Client: The target is a DUF3757 domain-containing protein from Pseudomonas: MQKTLAASLAILTLALMGHAYGQDPVTIATCPAKDTITQEQMSDGGYSYKASGPAGGTWTGENEAATADYLQAVTFTSATYKDSTKAVICDYEGSGDAGIRLVLKAFQNWQAAQGTDWNGSSCENSVVNQCAFAYSTLAPAQ

The starting nanobody is: QVQLVESGGGLVQVGGSLRLSCVVSGSDFSSNDVGWYRQAPGKRREMVADIDSDGDTNYAGSVKGRFTISRDNAKKTSYLQMNNVKPEDTGVYYCRLRRYRTYWGQGTQVTVSS

The two are predicted to dock like this:
Amino acid sequence: MQKTLAASLAILTLALMGHAYGQDPVTIATCPAKDTITQEQMSDGGYSYKASGPAGGTWTGENEAATADYLQAVTFTSATYKDSTKAVICDYEGSGDAGIRLVLKAFQNWQAAQGTDWNGSSCENSVVNQCAFAYSTLAPAQ
Amino acid sequence: QVQLVESGGGLVQVGGSLRLSCVVSGSDFSSNDVGWYRQAPGKRREMVADIDSDGDTNYAGSVKGRFTISRDNAKKTSYLQMNNVKPEDTGVYYCRLRRYRTYWGQGTQVTVSS
């Protein structure tokens, strides 16, 4: 019985075993679970999306073509790490035109978590925990 | 309908070069991210390179420095220049187009021989 009651917490306990006197511990994170994403209708059409992220960050994205039901219709499909912006990009797709992309930037020292479906900087899986990643800090915005 | 057609695949010797093309129709190509993925027999499909609508690129570590992705928005085309190819580059190469949802091409075979 592997329910995802607190999916983001289960990975944190594994990270503590390897850290005796460390100065910069790594943190394990995932893309947001779909049920944590909120939406807001934009004034010129479509929807914006956000979810609480690690280290006080916020996952954000927009889809000018979205209708209100897109969020209900999508499932997580992939995560991508983009080194140029130190960003993790989270993609959620459904039938028809339904699609949502959330981004959070500035992950320092990003690396794939062990035992995940990451292949280089790309992870394709329907379960966010299978695309978990490690990072040291999230750089503050200016 | 959105359609992606890859071309330029074929047989290439180790250390050689090949250029793949992906021609897109039925979309506003310039607003989309474009990616190249590959799948070898018995392996998962993996990202090779992508280029977003602003022209920012990203590469898999195994191809960085050897492959170059580019786009020509006027021709609705993305290119993947493959240099110094290795046997592990063998596979079917797919074009991926995304702004809000994903579209895939049918793929073009690349075979690296010694």

Consultant: Every structure and binding outcome here is a computed prediction, not a measurement.

Client: Numbering sequentially along each chain, is the variant with asparagine in place of the binder's Tyr103 a poorer binder than its parent, the starting design?

Consultant: Yes, it is predicted to be a far poorer binder. This CDR3 tyrosine only grazes target Asp97, yet with asparagine the binder has no reliable placement. That contact doesn't explain the loss; the ring may support the loop's shape.

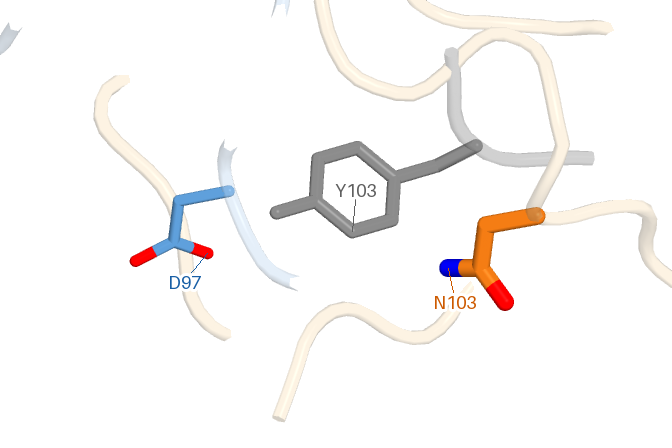
Asparagine in place of Tyr103 near target Asp97, with the old side chain gray, the new one orange and the target blue. Here and below, any dashes link polar atoms that lie close in one sampled model; the description keeps to bonds found in a majority of the models.

Client: What's glutamine in place of Tyr100 likely to do to binding?

Consultant: Likely diminish it. The CDR3 tyrosine rests against target Asn63 and hydrogen-bonds to target Glu64, whereas the variant's position on the target is uncertain. Glutamine can still form hydrogen bonds, so the missing feature may be the flat aromatic surface.

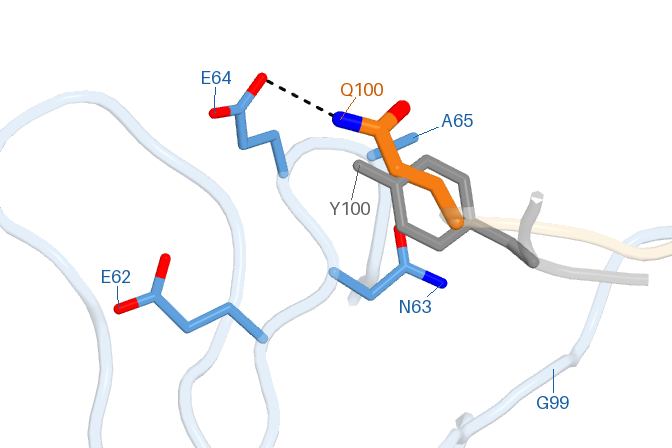
Glutamine in place of Tyr100, with target Glu62, Asn63 and Glu64.

Client: Does proline in place of Arg98 reduce the binder's affinity?

Consultant: Yes, predicted affinity drops sharply. This CDR3 arginine forms salt bridges with target Asp91 and Glu93 and a hydrogen bond to the backbone of target Ile100. Proline can supply none of these and may distort the loop; no dependable binding arrangement emerges.

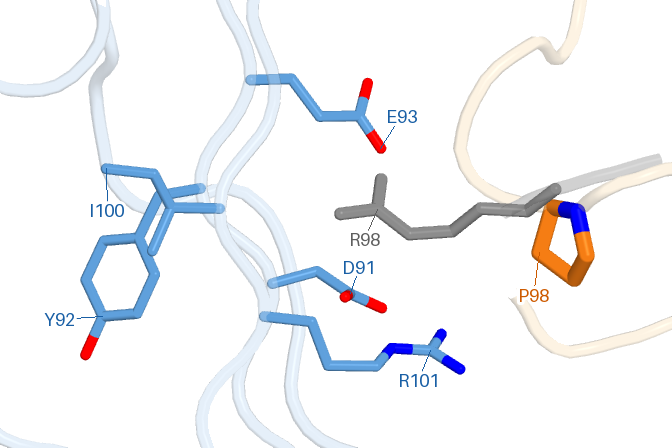
Proline in place of Arg98, with target Asp91, Glu93, Ile100 and Arg101.

Client: Does the variant with glycine in place of Asp33 bind less well than the parent?

Consultant: No, it is predicted to bind about as well, and the parent stays. CDR1 loses its salt bridge to target Arg101. New hydrogen bonds may compensate, linking binder Arg44, Met47 and Tyr103 to target Asn119, Ser122 and Asp97, respectively.

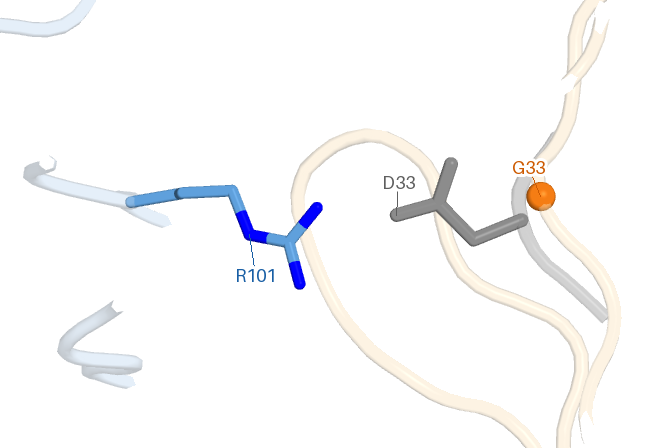
Glycine in place of Asp33, with target Arg101.

Client: Were the binder to carry tyrosine in place of Arg99, how would it fare?

Consultant: Likely worse than the parent. The CDR3 arginine pairs with the negative charge of target Glu64, while tyrosine finds no lasting partner. Charge and shape both change, so the lost salt bridge need not be the cause.

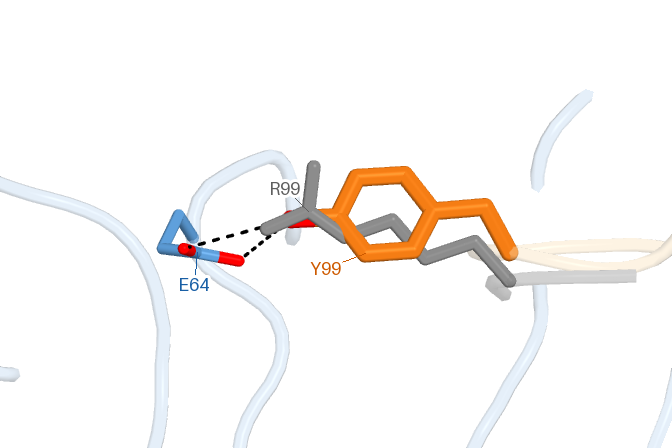
Tyrosine in place of Arg99, with target Glu64.

Client: Is the variant with histidine in place of Arg99 a poorer binder than the parent?

Consultant: No, it is predicted to be roughly equivalent, and Arg99 stays. Histidine also gives up the bridge to target Glu64 without a steady substitute. That suggests the bridge is dispensable, and that tyrosine's trouble lies elsewhere, perhaps in its larger ring.

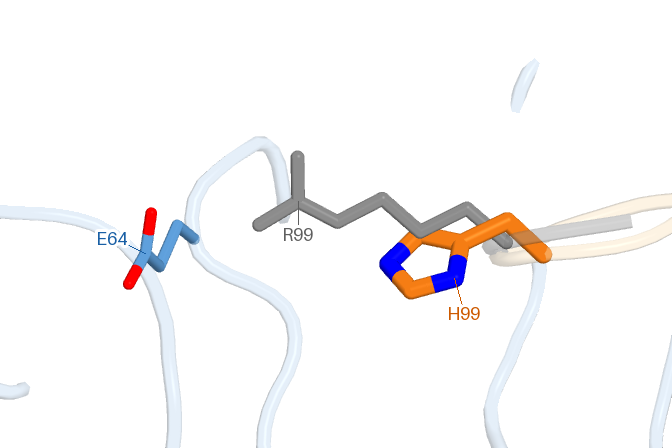
Histidine in place of Arg99, with target Glu64.

Client: What's tryptophan in place of Asp52 likely to do to binding?

Consultant: Likely enhance it, and this variant becomes the parent. The CDR2 aspartate forms a salt bridge with target Lys82; tryptophan instead lies across target Thr80, Lys82 and Ile89. Its broad ring probably suits the nonpolar parts of those strand residues. The lysine still gets an acidic partner in binder Asp54, while binder Asp56 gains contacts with target Lys82 and Ser84.

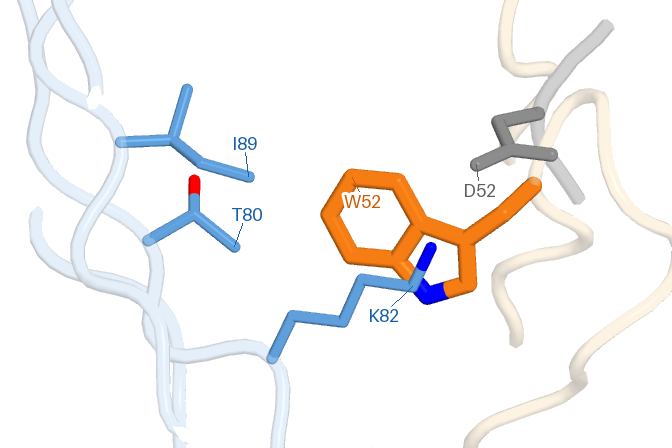
Tryptophan in place of Asp52, with target Thr80, Lys82 and Ile89.

Client: Does histidine in place of Arg98 reduce affinity?

Consultant: No, predicted affinity increases, so His98 is carried forward. In the parent, arginine pairs with target Asp91 but sits near target Arg101, another positive charge. Histidine nestles against both and hydrogen-bonds to each. Being smaller and mostly neutral, it plausibly relieves the repulsion while keeping polar contacts that proline cannot offer.

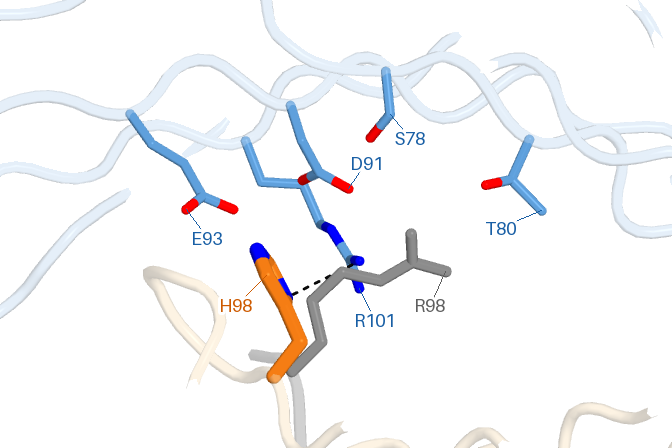
Histidine in place of Arg98, with target Asp91, Glu93 and Arg101.

Client: Does the variant with tyrosine in place of the binder's own Arg101 bind less well than the parent?

Consultant: Yes, much less well in the prediction. This CDR3 arginine lies along target Glu93 and Asp97, forms a salt bridge with the former, and hydrogen-bonds to the backbones of target Gly94 and Gly96. Tyrosine instead meets target Asn63 and Glu64 as the binder shifts, and binder Asp33 and Arg44 lose their salt bridges. Arginine's reach and charge seem to help hold the binder on this acidic patch.

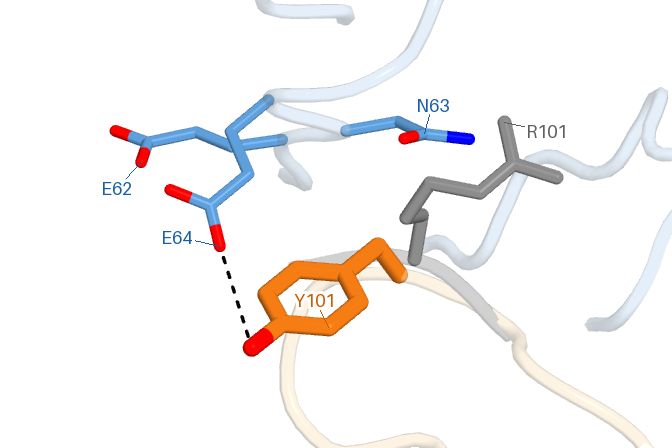
Tyrosine in place of binder Arg101, with target Glu62, Asn63 and Glu64.

Client: Were the binder to carry histidine in place of Thr102, how would it fare?

Consultant: Likely on par with the parent, which is retained. The CDR3 threonine hydrogen-bonds to target Glu93 through both backbone and side chain. Histidine keeps a hydrogen bond there and leans on target Asp91 and Glu93. That may be offset by binder His98 losing its packing against that aspartate and binder Asp56 its salt bridge to target Lys82.

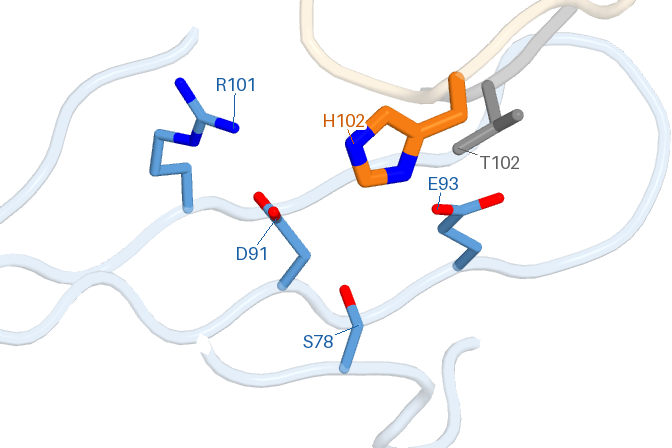
Histidine in place of Thr102, with target Asp91 and Glu93.

Client: Is the variant with serine in place of Asp33 a poorer binder than the parent?

Consultant: Yes, it is predicted to be far poorer. The salt bridge to target Arg101 disappears, and binder Asn58, His98 and Arg101 lose contacts too, despite gains at binder Trp52 and Arg96. Glycine sheds the same bridge harmlessly in the starting design, so the cost may come from the wider rearrangement or the changed parent.

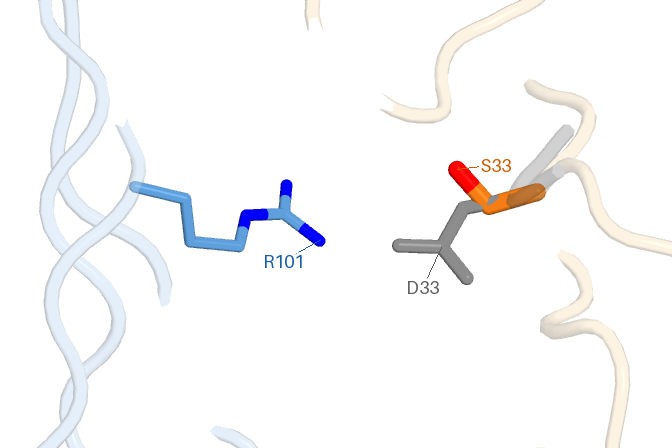
Serine in place of Asp33, with target Arg101.

Client: What's glycine in place of the binder's Arg101 likely to do to binding?

Consultant: Likely diminish it. Glycine only brushes target Asp97, Ala98 and Gly99, giving up arginine's salt bridge and its hydrogen bonds to the target backbone. Binder Arg96 picks up a bridge to target Glu93, apparently without making up the difference. As with tyrosine, the long charged side chain seems to be missed.

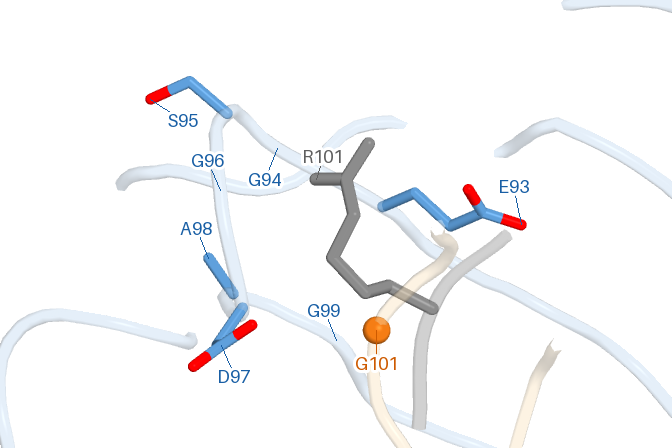
Glycine in place of binder Arg101, with the target stretch from Glu93 to Gly99.

Client: Does proline in place of Asp54 reduce affinity?

Consultant: Yes, modelled affinity decreases. This CDR2 aspartate forms a salt bridge with target Lys82, whereas proline makes no persistent contact. Binder Asn58 also loses its hydrogen bond to target Ser121. Either the missing charge or a constrained loop could be responsible.

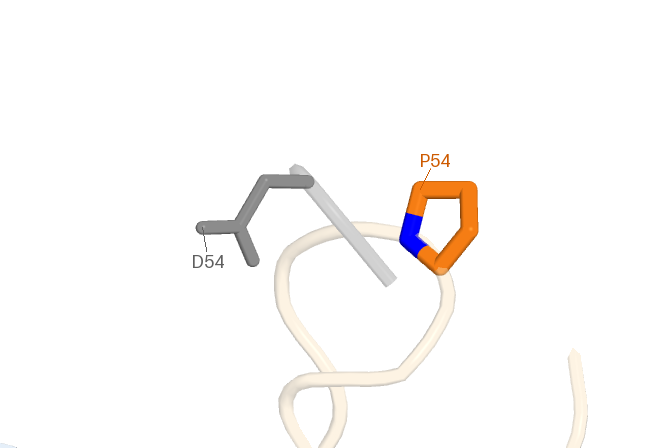
Proline in place of Asp54, with no target residue near enough to be drawn.

Client: Does the variant with isoleucine in place of Thr102 bind less well than the parent?

Consultant: Yes, it is expected to bind far less well. Isoleucine touches target Glu93 but makes neither of threonine's hydrogen bonds, and binder Arg101 loses its hold on that glutamate. Since histidine keeps a hydrogen bond and is tolerated, the target's carboxylate probably needs a polar partner here.

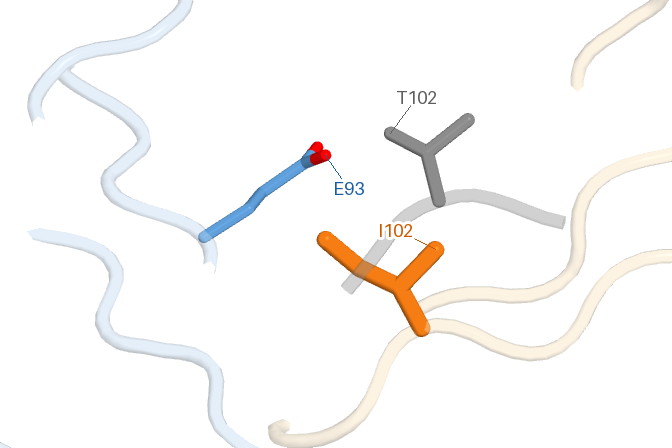
Isoleucine in place of Thr102, with target Glu93.

Client: Were the binder to carry glutamine in place of Asp56, how would it fare?

Consultant: Likely worse than the parent. The CDR2 aspartate pairs with target Lys82 and hydrogen-bonds to target Ser84; glutamine holds neither. Binder Asp54 also loses its bridge to that lysine, and binder Trp52 its contact with target Thr80. The cost may lie in unsettling those neighbours rather than in removing the aspartate itself.

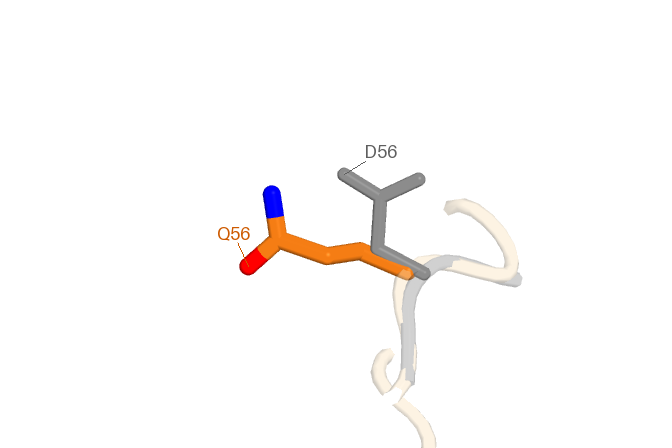
Glutamine in place of Asp56, with no target residue close enough to be shown.

Client: Is the variant with proline in place of Asp50 a poorer binder than the parent?

Consultant: No, it is predicted to be a better binder and becomes the new parent. Neither residue at this CDR2 position steadily touches the target, so the effect looks indirect. Binder Met47 now settles against target Thr80 and Ser121, and binder Asp56 against target Ser84, although binder Glu46 and Trp52 give up some contact. Proline may adjust how the surrounding surface fits.

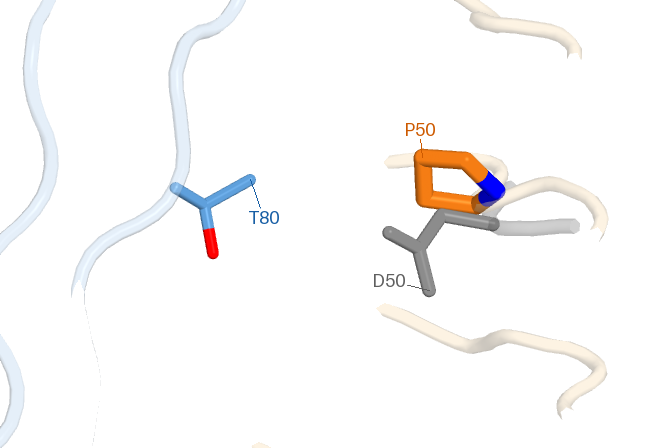
Proline in place of Asp50, with target Thr80.

Client: What's phenylalanine in place of Tyr100 likely to do to binding?

Consultant: Likely little or nothing, so tyrosine stays. Phenylalanine still rests on target Asn63 and also reaches target Gly99, with mixed changes elsewhere. Set beside the glutamine variant, this suggests that the ring matters more than its hydroxyl.

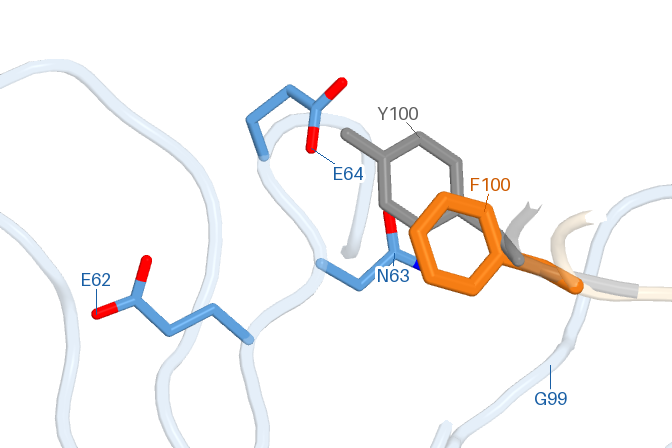
Phenylalanine in place of Tyr100, with target Asn63, Glu64 and Gly99.

Client: Does alanine in place of Asp56 reduce affinity?

Consultant: No, computed affinity increases, and the replacement is kept. Alanine only skims target Lys82 and Ser84, surrendering aspartate's salt bridge and hydrogen bond. However, binder Trp52 regains target Thr80, and binder Asn58 fits against target Asp83. A small side chain may let its neighbours settle where glutamine does not, though those variants have different parents.

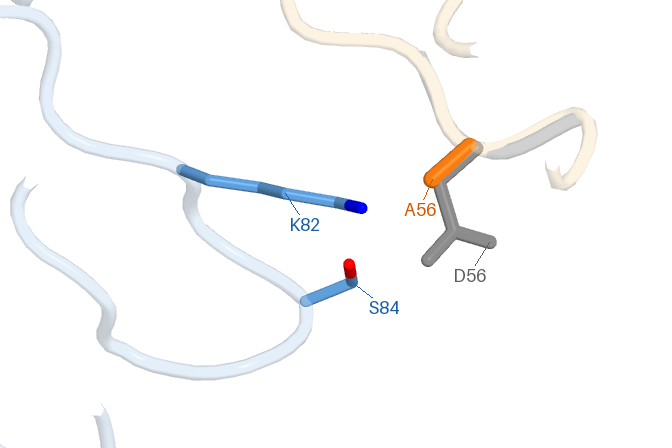
Alanine in place of Asp56, with target Lys82 and Ser84.

Client: Which design comes out best overall?

Consultant: The one carrying Pro50, Trp52, Ala56 and His98. It is predicted to bind far better than the starting design, with a confidently modelled interface. Its sequence is: QVQLVESGGGLVQVGGSLRLSCVVSGSDFSSNDVGWYRQAPGKRREMVAPIWSDGATNYAGSVKGRFTISRDNAKKTSYLQMNNVKPEDTGVYYCRLHRYRTYWGQGTQVTVSS

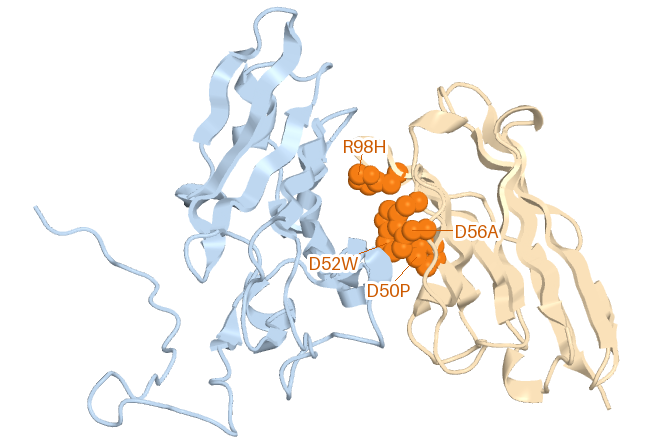
The whole final complex, with the target pale blue, the binder pale orange and the side chains that differ from the start as orange spheres.

Client: What does this target want from a binder?

Consultant: In the binder's CDR3, the predictions favor arginine at 101 for the acidic patch around target Glu93 and Asp97, a hydrogen-bonding side chain at 102, and an aromatic ring at 100 against target Asn63. At binder position 98 they favor histidine, which engages both target Asp91 and the oppositely charged target Arg101.

In CDR2, they favor tryptophan at 52 over target Thr80, Lys82 and Ile89, aspartate at 54 to pair with that lysine, a small residue at 56, and proline at 50 in an apparently supporting role. The framework takes part too: binder Arg44 and Arg45 pair with target Asp117 and Glu124, and binder Met47 adds packing, though no variant tests them directly.

The predictions argue for keeping binder Tyr103 and, in the improved design, Asp33. They disfavor proline at binder positions 54 and 98, glutamine at 56 and 100, tyrosine at 99, tyrosine or glycine at 101, and nonpolar isoleucine at 102. Nor do they reward keeping every salt bridge: those at 52, 56 and 98 give way to neutral side chains that appear to fit their surroundings better.